The target is a PadR family transcriptional regulator from Actinomycetes: MKRALLPYLVLRQLQEEPAHGYLILARLEQLGVHGVKSGTLYPLLRSMEENGEVTSHWQTADSGPARKVFQLSDQGIAAIELLTEWFSDLDFTEQDEERA

The starting binder is a nanobody: ELQLVESGGGLVQAGGSLTVSCAASGRTFSRNPMAWSRQAPGKERELVAGIEGDGPLQYADTVKGRFTISRDNAKNTLYLQMNSLKPEDTAMYYCAALGPSDDNDDDYPYYWGQGTQVTVSG

Predicted starting complex, target first:
């Protein structure tokens, strides 16, 4: 059930702030979405980027390699706003939590 | 194991050109996101350029119009063509990649090399 919402939850994370993939994974765990792997997340992010919902850029770190940081595009902001309205109309998140 | 080895650095006069290379061993990079960064003495690392598989190129404002990132999938090598070099471009240049997963890999590790020195005099 919660994995069916994975695209929405990822967009919600990026709505809060730009993030690299490991931060997104950590926050999904905090939301109770367990067992999401980087090999699942990165193809999803790439798909979102191909659809124009997400953009990314390389960012340097103090040490170690540069990392990919993902952020919402204007199109992604519109997409999350539409999905949020849709979920509010259906009361989907409350139903999902009650049935879990 | 995947390793990245940078090469092609050296001493060049201001206004000159140089190409640095990043060769990968053990795997093809045709779909890997990759990037060049640099670090001058006493300064923080700075992103220089990034490339996606078939996605957009990224350049730092300080190098736009002068540097070109590219890759040759047949040689498994990433390139950075540097033109109109300035003394401010003097730095150790590092290559990075986000590792591909094969069909069974649950992890996308980051890889990086040890760097190649570019020194611009004049």
């Amino acid at each position: 059930m919660k994995r069916a919402l994975l695209p929405y939850l990822v967009l919600r994370q990026l709505q809060e702030e730009p993030a690299h993939g490991y931060l997104i994974l950590a926050r999904l765990e905090q939301l109770g979405v367990h067992g999401v792997k980087s090999g699942t997340l990165y193809p999803l992010l790439r798909s979102m980027e191909e659809n124009g919902e997400v953009t990314s850029h390389w960012q340097t770190a103090d040490s170690g390699p540069a990392r990919k940081v993902f952020q919402l595009s204007d199109q992604g902001i519109a997409a999350i706003e539409l999905l949020t309205e849709w979920f509010s109309d259906l009361d989907f998140t409350e139903q999902d939590e009650e049935r879990a | 194991e995947l390793q990245l080895v940078e090469s092609g650095g050296g001493l060049v006069q201001a206004g000159g050109s140089l190409t640095v290379s990043c060769a990968a061993s053990g795997r093809t990079f045709s779909r890997n996101p990759m990037a060049w960064s640099r670090q001058a003495p006493g300064k923080e690392r700075e992103l220089v350029a990034g490339i996606e598989g078939d996605g957009p190129l990224q350049y730092a404002d300080t190098v736009k119009g002068r540097f070109t990132i590219s890759r040759d999938n047949a040689k498994n090598t990433l390139y950075l063509q540097m033109n109109s070099l300035k003394p401010e471009d003097t730095a150790m240049y590092y290559c990075a990649a986000l590792g591909p997963s094969d069909d069974n890999d649950d992890d996308y590790p980051y890889y990086w090399g040890q760097g190649t020195q570019v020194t611009v005099s004049g």

Residues are numbered sequentially along each chain, without an antibody scheme. The site on the target spans a helical surface bearing S38, Y42 and R46, strands bearing W58 and K68, and a loop containing P65. Every structure and every verdict on binding here comes from computation rather than experiment. Each design is built from, and compared with, the best one so far, which we call the parent.

We begin in CDR3, where the binder's D106 forms a salt bridge with target K37 and a backbone hydrogen bond to target S38. What does D106->T do to binding? Predicted binding becomes weaker, and the model cannot place the binder reliably. Threonine has no charge to offer the lysine, which may explain the loss.

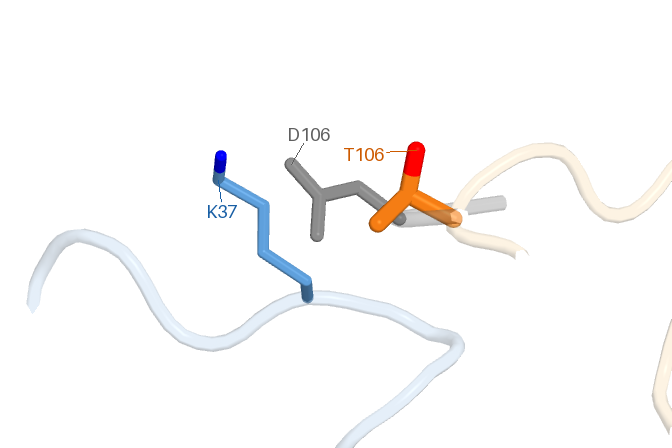
D106->T is laid onto the parent's pose near target K37, with the old side chain gray, the new one orange and the target's residues blue. The close-ups each come from a single predicted structure, whose polar contacts are dashed; the text follows the consensus of the predictions, so the two can differ.

Also in CDR3, Y108 lies against target S38, G39 and Y42, while Y110 rests on target W58, P65 and R67 and hydrogen-bonds to the K68 backbone. Do Y108->L and Y110->E together tighten or loosen the modelled complex? They loosen it, leaving no dependable pose. Removing both rings probably costs considerable packing, though we cannot apportion the blame.

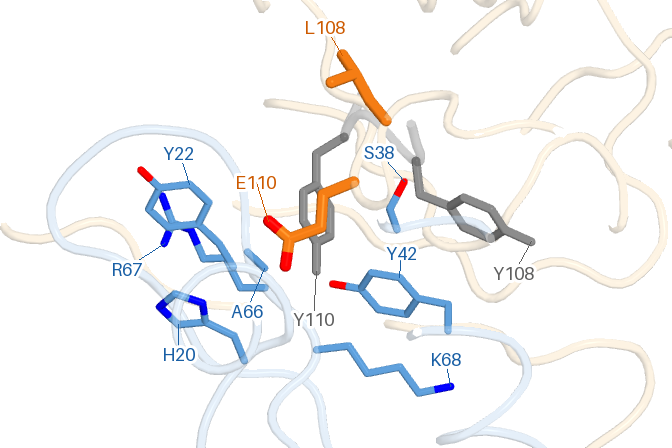
Y108->L and Y110->E are shown with target residues including Y22, S38, Y42 and K68.

In CDR1, the small A35 touches target W58. Does A35->Y reduce the binder's hold? Yes, the predicted hold is reduced, and the binder's placement becomes uncertain. A tyrosine may simply be too large for the space beside the tryptophan.

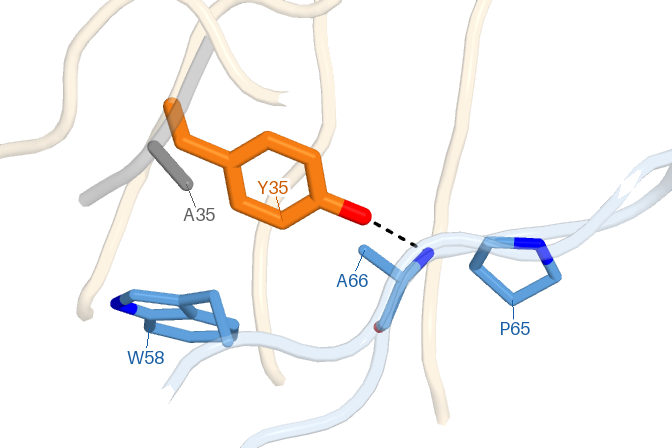
A35->Y is shown with target W58, P65 and A66.

The binder's Q58, in CDR2, lies along target H57 and W58 and hydrogen-bonds to the latter's backbone. What consequence does Q58->L have? Binding is predicted to weaken, and no clear pose emerges. Leucine can pack, but its side chain cannot hydrogen-bond, so the glutamine's amide likely matters.

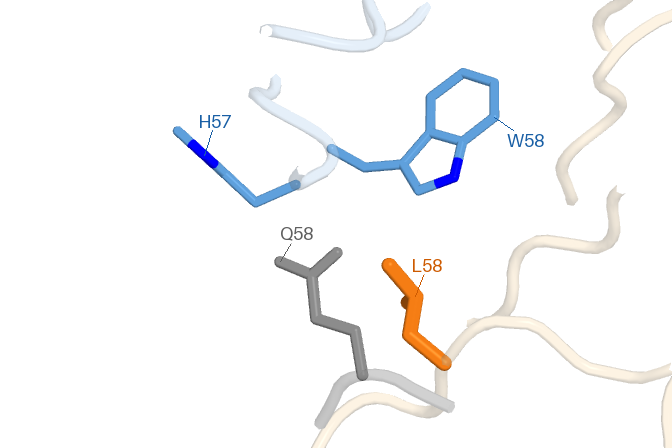
Q58->L is shown with target H57 and W58.

Back in CDR3, D107 only grazes target Y22 and S38, whereas Y110 sits against target W58, P65 and R67. Does combining D107->E with Y110->P tighten or loosen the complex? It loosens the modelled complex, whose geometry is now unreliable. Proline removes the aromatic ring and constrains the backbone, making it a plausible cause, but the glutamate could contribute.

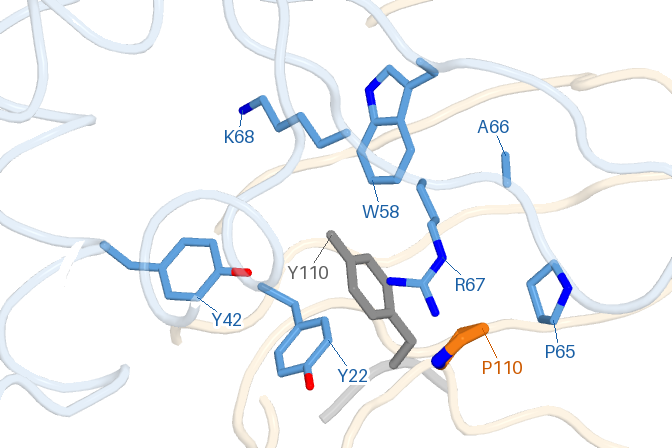
Y110->P is shown with target residues including W58, P65, R67 and K68.

G55, in the binder's CDR2, makes no lasting contact with the target. Does G55->R reduce the hold? No, the predicted hold becomes firmer, and this design becomes the parent. The arginine finds no steady partner either, and binder A96 loses its packing against target P65. The contacts do not explain this gain.

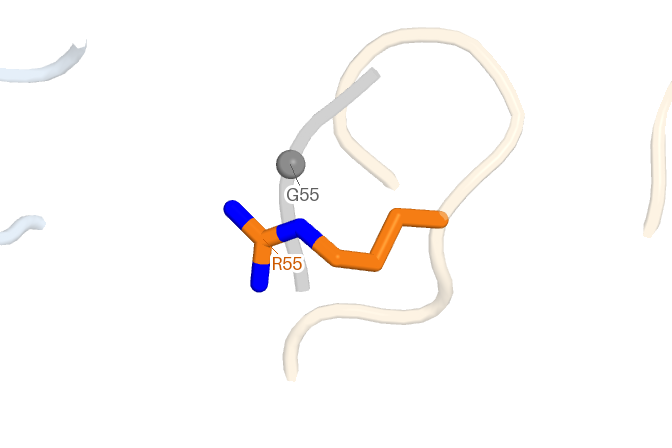
G55->R is shown with the old binder laid onto the new pose and no target residue close enough to draw.

L57 in CDR2 brushes target S56, H57, W58 and K68, and Y110 in CDR3 leans on the target's strands. What happens to binding with L57->P and Y110->I? Predicted binding becomes much weaker, with no trustworthy pose. Proline may distort CDR2, and isoleucine lacks tyrosine's ring and hydroxyl, so either replacement could be responsible.

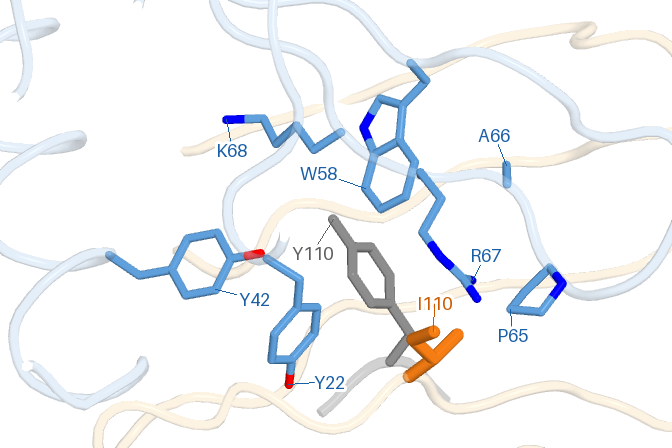
Y110->I is laid onto the parent's pose among target residues including W58, P65, R67 and K68.

P33 in CDR1 contacts target W58 and K68, while binder L57 only skims the strands. Do P33->M and L57->I tighten or loosen the complex? They tighten it in the model, and both join G55->R in the parent.

M33 now lies against target R46 and K68, and I57 lightly touches target S56 and K68. Elsewhere, the binder's framework R45 loses a backbone hydrogen bond to target T60. A flexible methionine may suit the long hydrocarbon stems of arginine and lysine, but the gain belongs to the two replacements together.

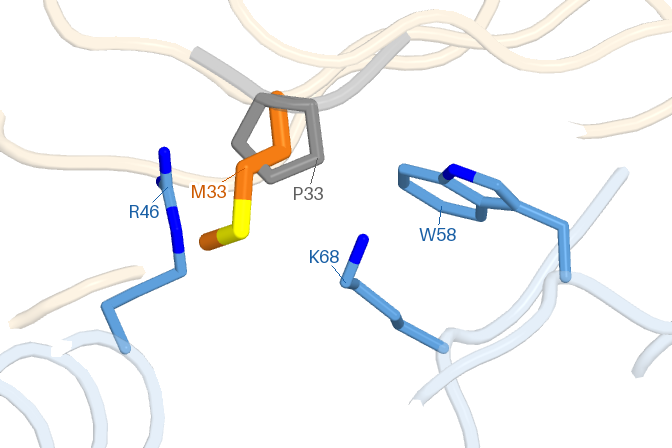
P33->M is shown with target R46, W58 and K68.

At the base of CDR3, A96 scarcely reaches target P65 and A66. Does A96->I reduce the hold? No, the computed hold becomes firmer, and the replacement is carried into the parent.

I96 packs against target W58 and P65, so the larger hydrophobic side chain probably fills space that alanine leaves open. The gain comes despite the loss of binder M34's backbone hydrogen bond to target W58, binder R45's packing against target T60, and binder D107's hydrogen bond to target S38.

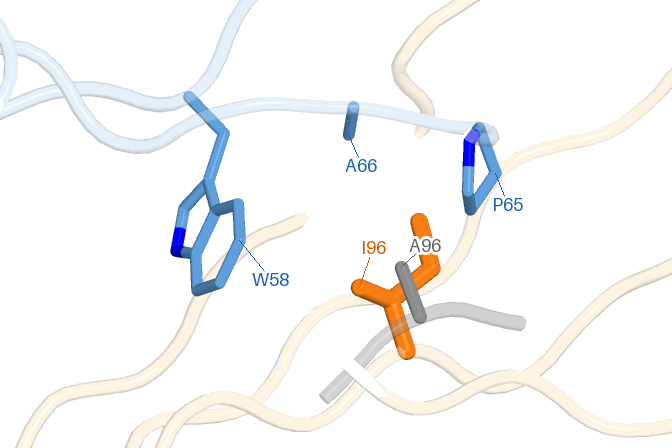
A96->I is shown with target W58, P65 and A66.

R31 in CDR1 makes a backbone hydrogen bond to target R46. What consequence does R31->W have? Predicted binding becomes far weaker, and the model settles on no reliable arrangement. A backbone bond could in principle survive a new side chain, so that contact alone does not explain the result. Tryptophan's bulk or the lost charge may be involved.

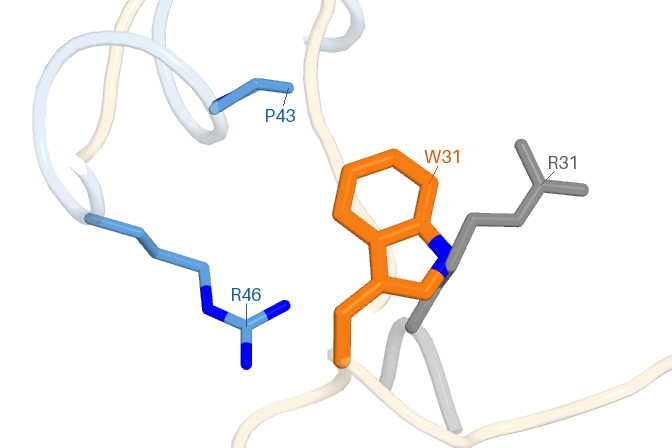
R31->W is laid onto the parent's pose near target P43 and R46.

In this parent, binder Q58 still contacts target H57 and W58 and bonds to the W58 backbone. Does Q58->T tighten or loosen the complex? It greatly loosens the modelled complex. The binder adopts a different pose, with T58 hydrogen-bonded to the backbone of target W86, outside the original site. Threonine is polar, but probably too short to reproduce glutamine's bond.

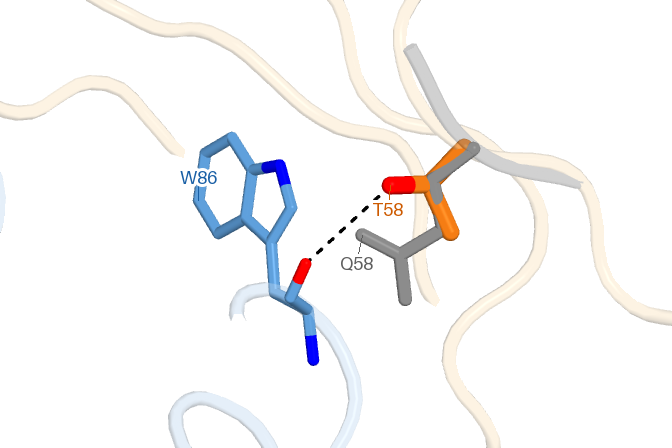
Q58->T is shown near target W86, with the old binder laid onto the new pose.

Binder D107 now sits at the fringe of target K37, S38 and G39, while binder Y110 packs against target Y22, W58 and R67 and bonds to the K68 backbone. Do D107->T and Y110->I reduce the hold? Yes, the predicted hold drops sharply, and no pose is convincing. Losing the tyrosine is again a likely reason, although the lost charge at 107 cannot be excluded.

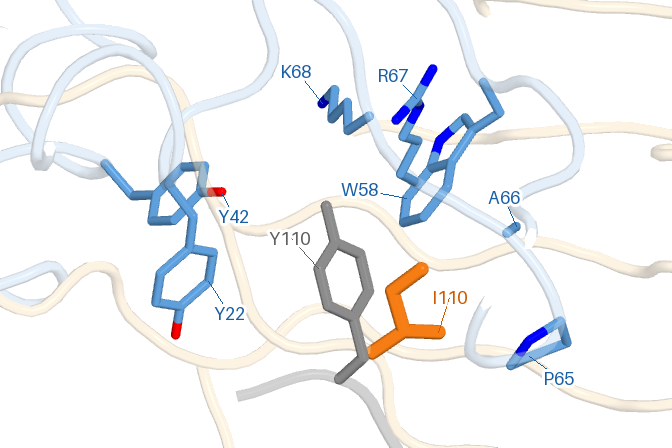
Y110->I is laid onto the parent's pose among target residues including Y22, W58, R67 and K68.

D105 in CDR3 makes only glancing contact with target G39. What does the charge reversal D105->K do? Binding is predicted to become much weaker. The pose shifts, K105 has no steady partner, and binder R45 loses its packing against target P65. A positive charge may be unwelcome near a surface carrying target K37 and R46, but no direct contact establishes this.

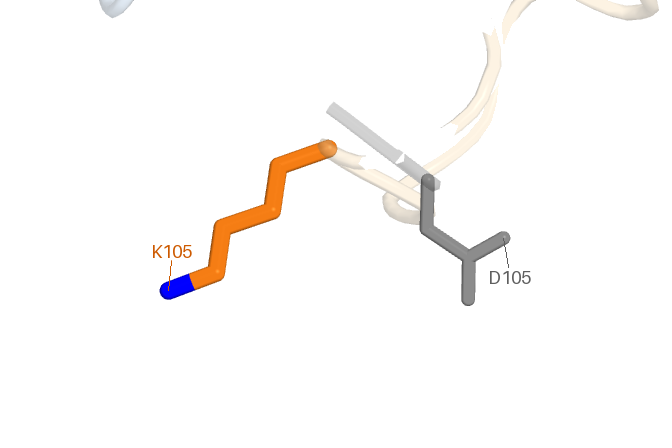
D105->K is shown with the old binder laid onto the new pose and no target residue near enough to draw.

Consider binder Y110 by itself, set against target Y22, W58 and R67 and bonded to the K68 backbone. Does Y110->N tighten or loosen the complex? It loosens the modelled complex severely, leaving the placement unresolved. Here the loss can be assigned to this position alone. Asparagine probably lacks the reach and flat surface of tyrosine, a reading consistent with the paired designs carrying glutamate, proline or isoleucine.

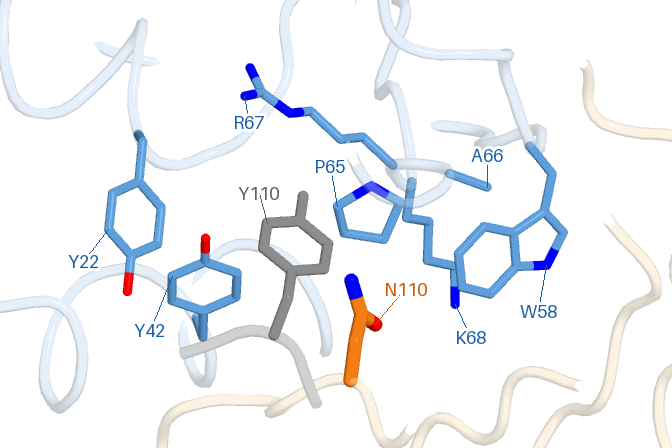
Y110->N is shown with target residues including Y22, W58, R67 and K68.

Return to binder Q58, with its packing against target H57 and W58 and its bond to that strand's backbone. Does Q58->W reduce the hold? Yes, the computed hold is greatly reduced, with no credible pose. Taken with leucine and threonine, this suggests that the position needs a slender side chain with a hydrogen-bonding group at glutamine's reach.

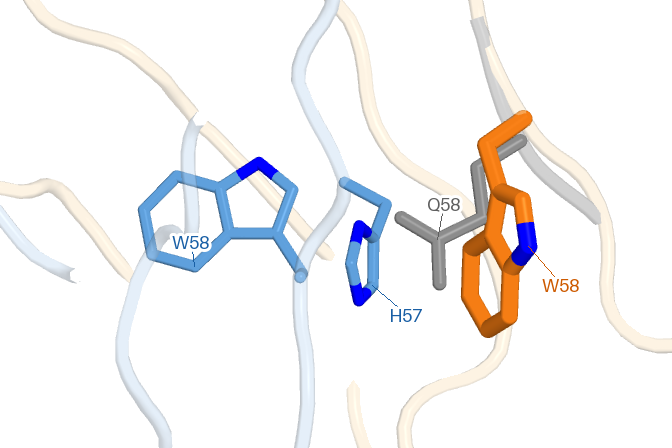
The binder's Q58->W is laid onto the parent's pose beside target H57 and W58.

M33 in CDR1 nestles among target Y42, R46 and K68. What consequence does M33->L have? Predicted binding becomes far weaker. The binder takes a different pose, in which L33 meets target A4 and W86. Hydrophobicity alone seems insufficient, and leucine's forked end may fit poorly in a spot that accommodates either a compact proline or an unbranched methionine.

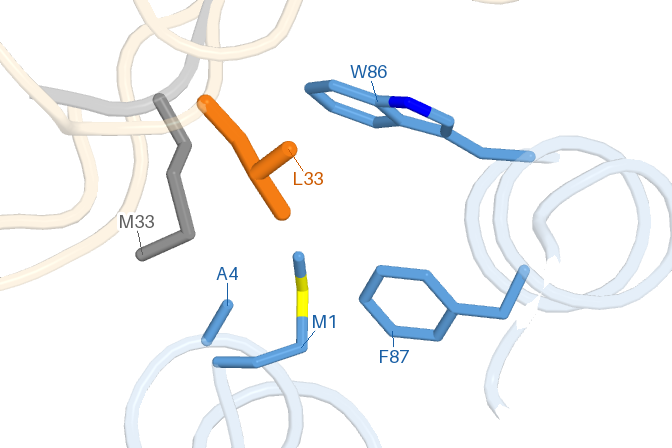
M33->L is shown with target M1, A4, W86 and F87, with the old binder laid onto the new pose.

E52 in CDR2 forms salt bridges with target R46 and K68, but also sits near the like charge of target E49. Does E52->Y tighten or loosen the complex? It loosens the modelled complex greatly, and the pose becomes uncertain. The salt bridges are probably worth more than any relief from repulsion, and the ring may also crowd the site.

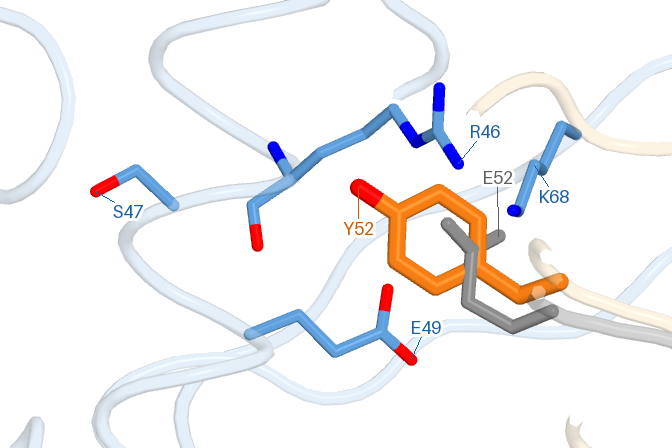
E52->Y is laid onto the parent's pose near target R46, S47, E49 and K68.

The best design overall carries G55->R, P33->M, L57->I and A96->I. It has a confidently modelled interface and is predicted to bind far better than the starting nanobody.

Its sequence is: ELQLVESGGGLVQAGGSLTVSCAASGRTFSRNMMAWSRQAPGKERELVAGIEGDRPIQYADTVKGRFTISRDNAKNTLYLQMNSLKPEDTAMYYCIALGPSDDNDDDYPYYWGQGTQVTVSG

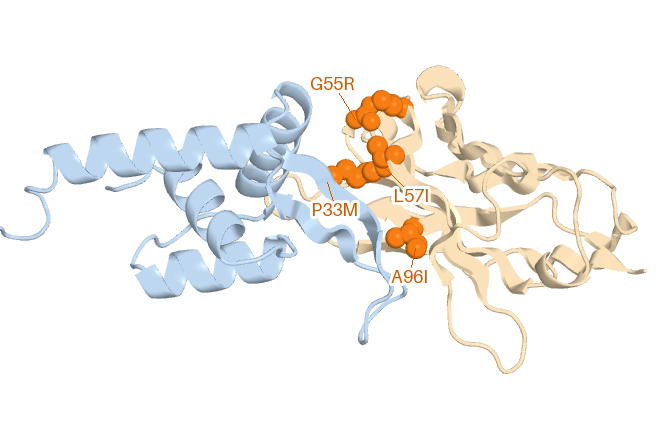
The final complex is shown with the target pale blue, the binder pale orange and the side chains that differ from the start as orange spheres.

So what does this target want from a binder? The predictions favor a close hydrophobic fit around target W58, supplied by binder A35, L47, I96, L98 and Y110, with position 35 kept small and position 96 enlarged to isoleucine. On either side, binder Y108 covers the target helix around Y42, and framework R45 and W112 meet the target loop around P65.

They also favor glutamine at binder position 58 and tyrosine at 110, each combining packing with a hydrogen bond to the target's backbone. Facing target R46 and K68, they prefer glutamate at 52 for its charge and methionine at 33, apparently for its shape. Arginine at 55 helps for reasons the contacts leave open, and isoleucine at 57 is never tested alone.

The predictions argue against putting bulky aromatics at binder positions 31, 35, 52 or 58, against giving up Y110, and against removing the negative charges at 105 and 106. Even a replacement as mild-looking as M33->L can move the modelled binder to a different site.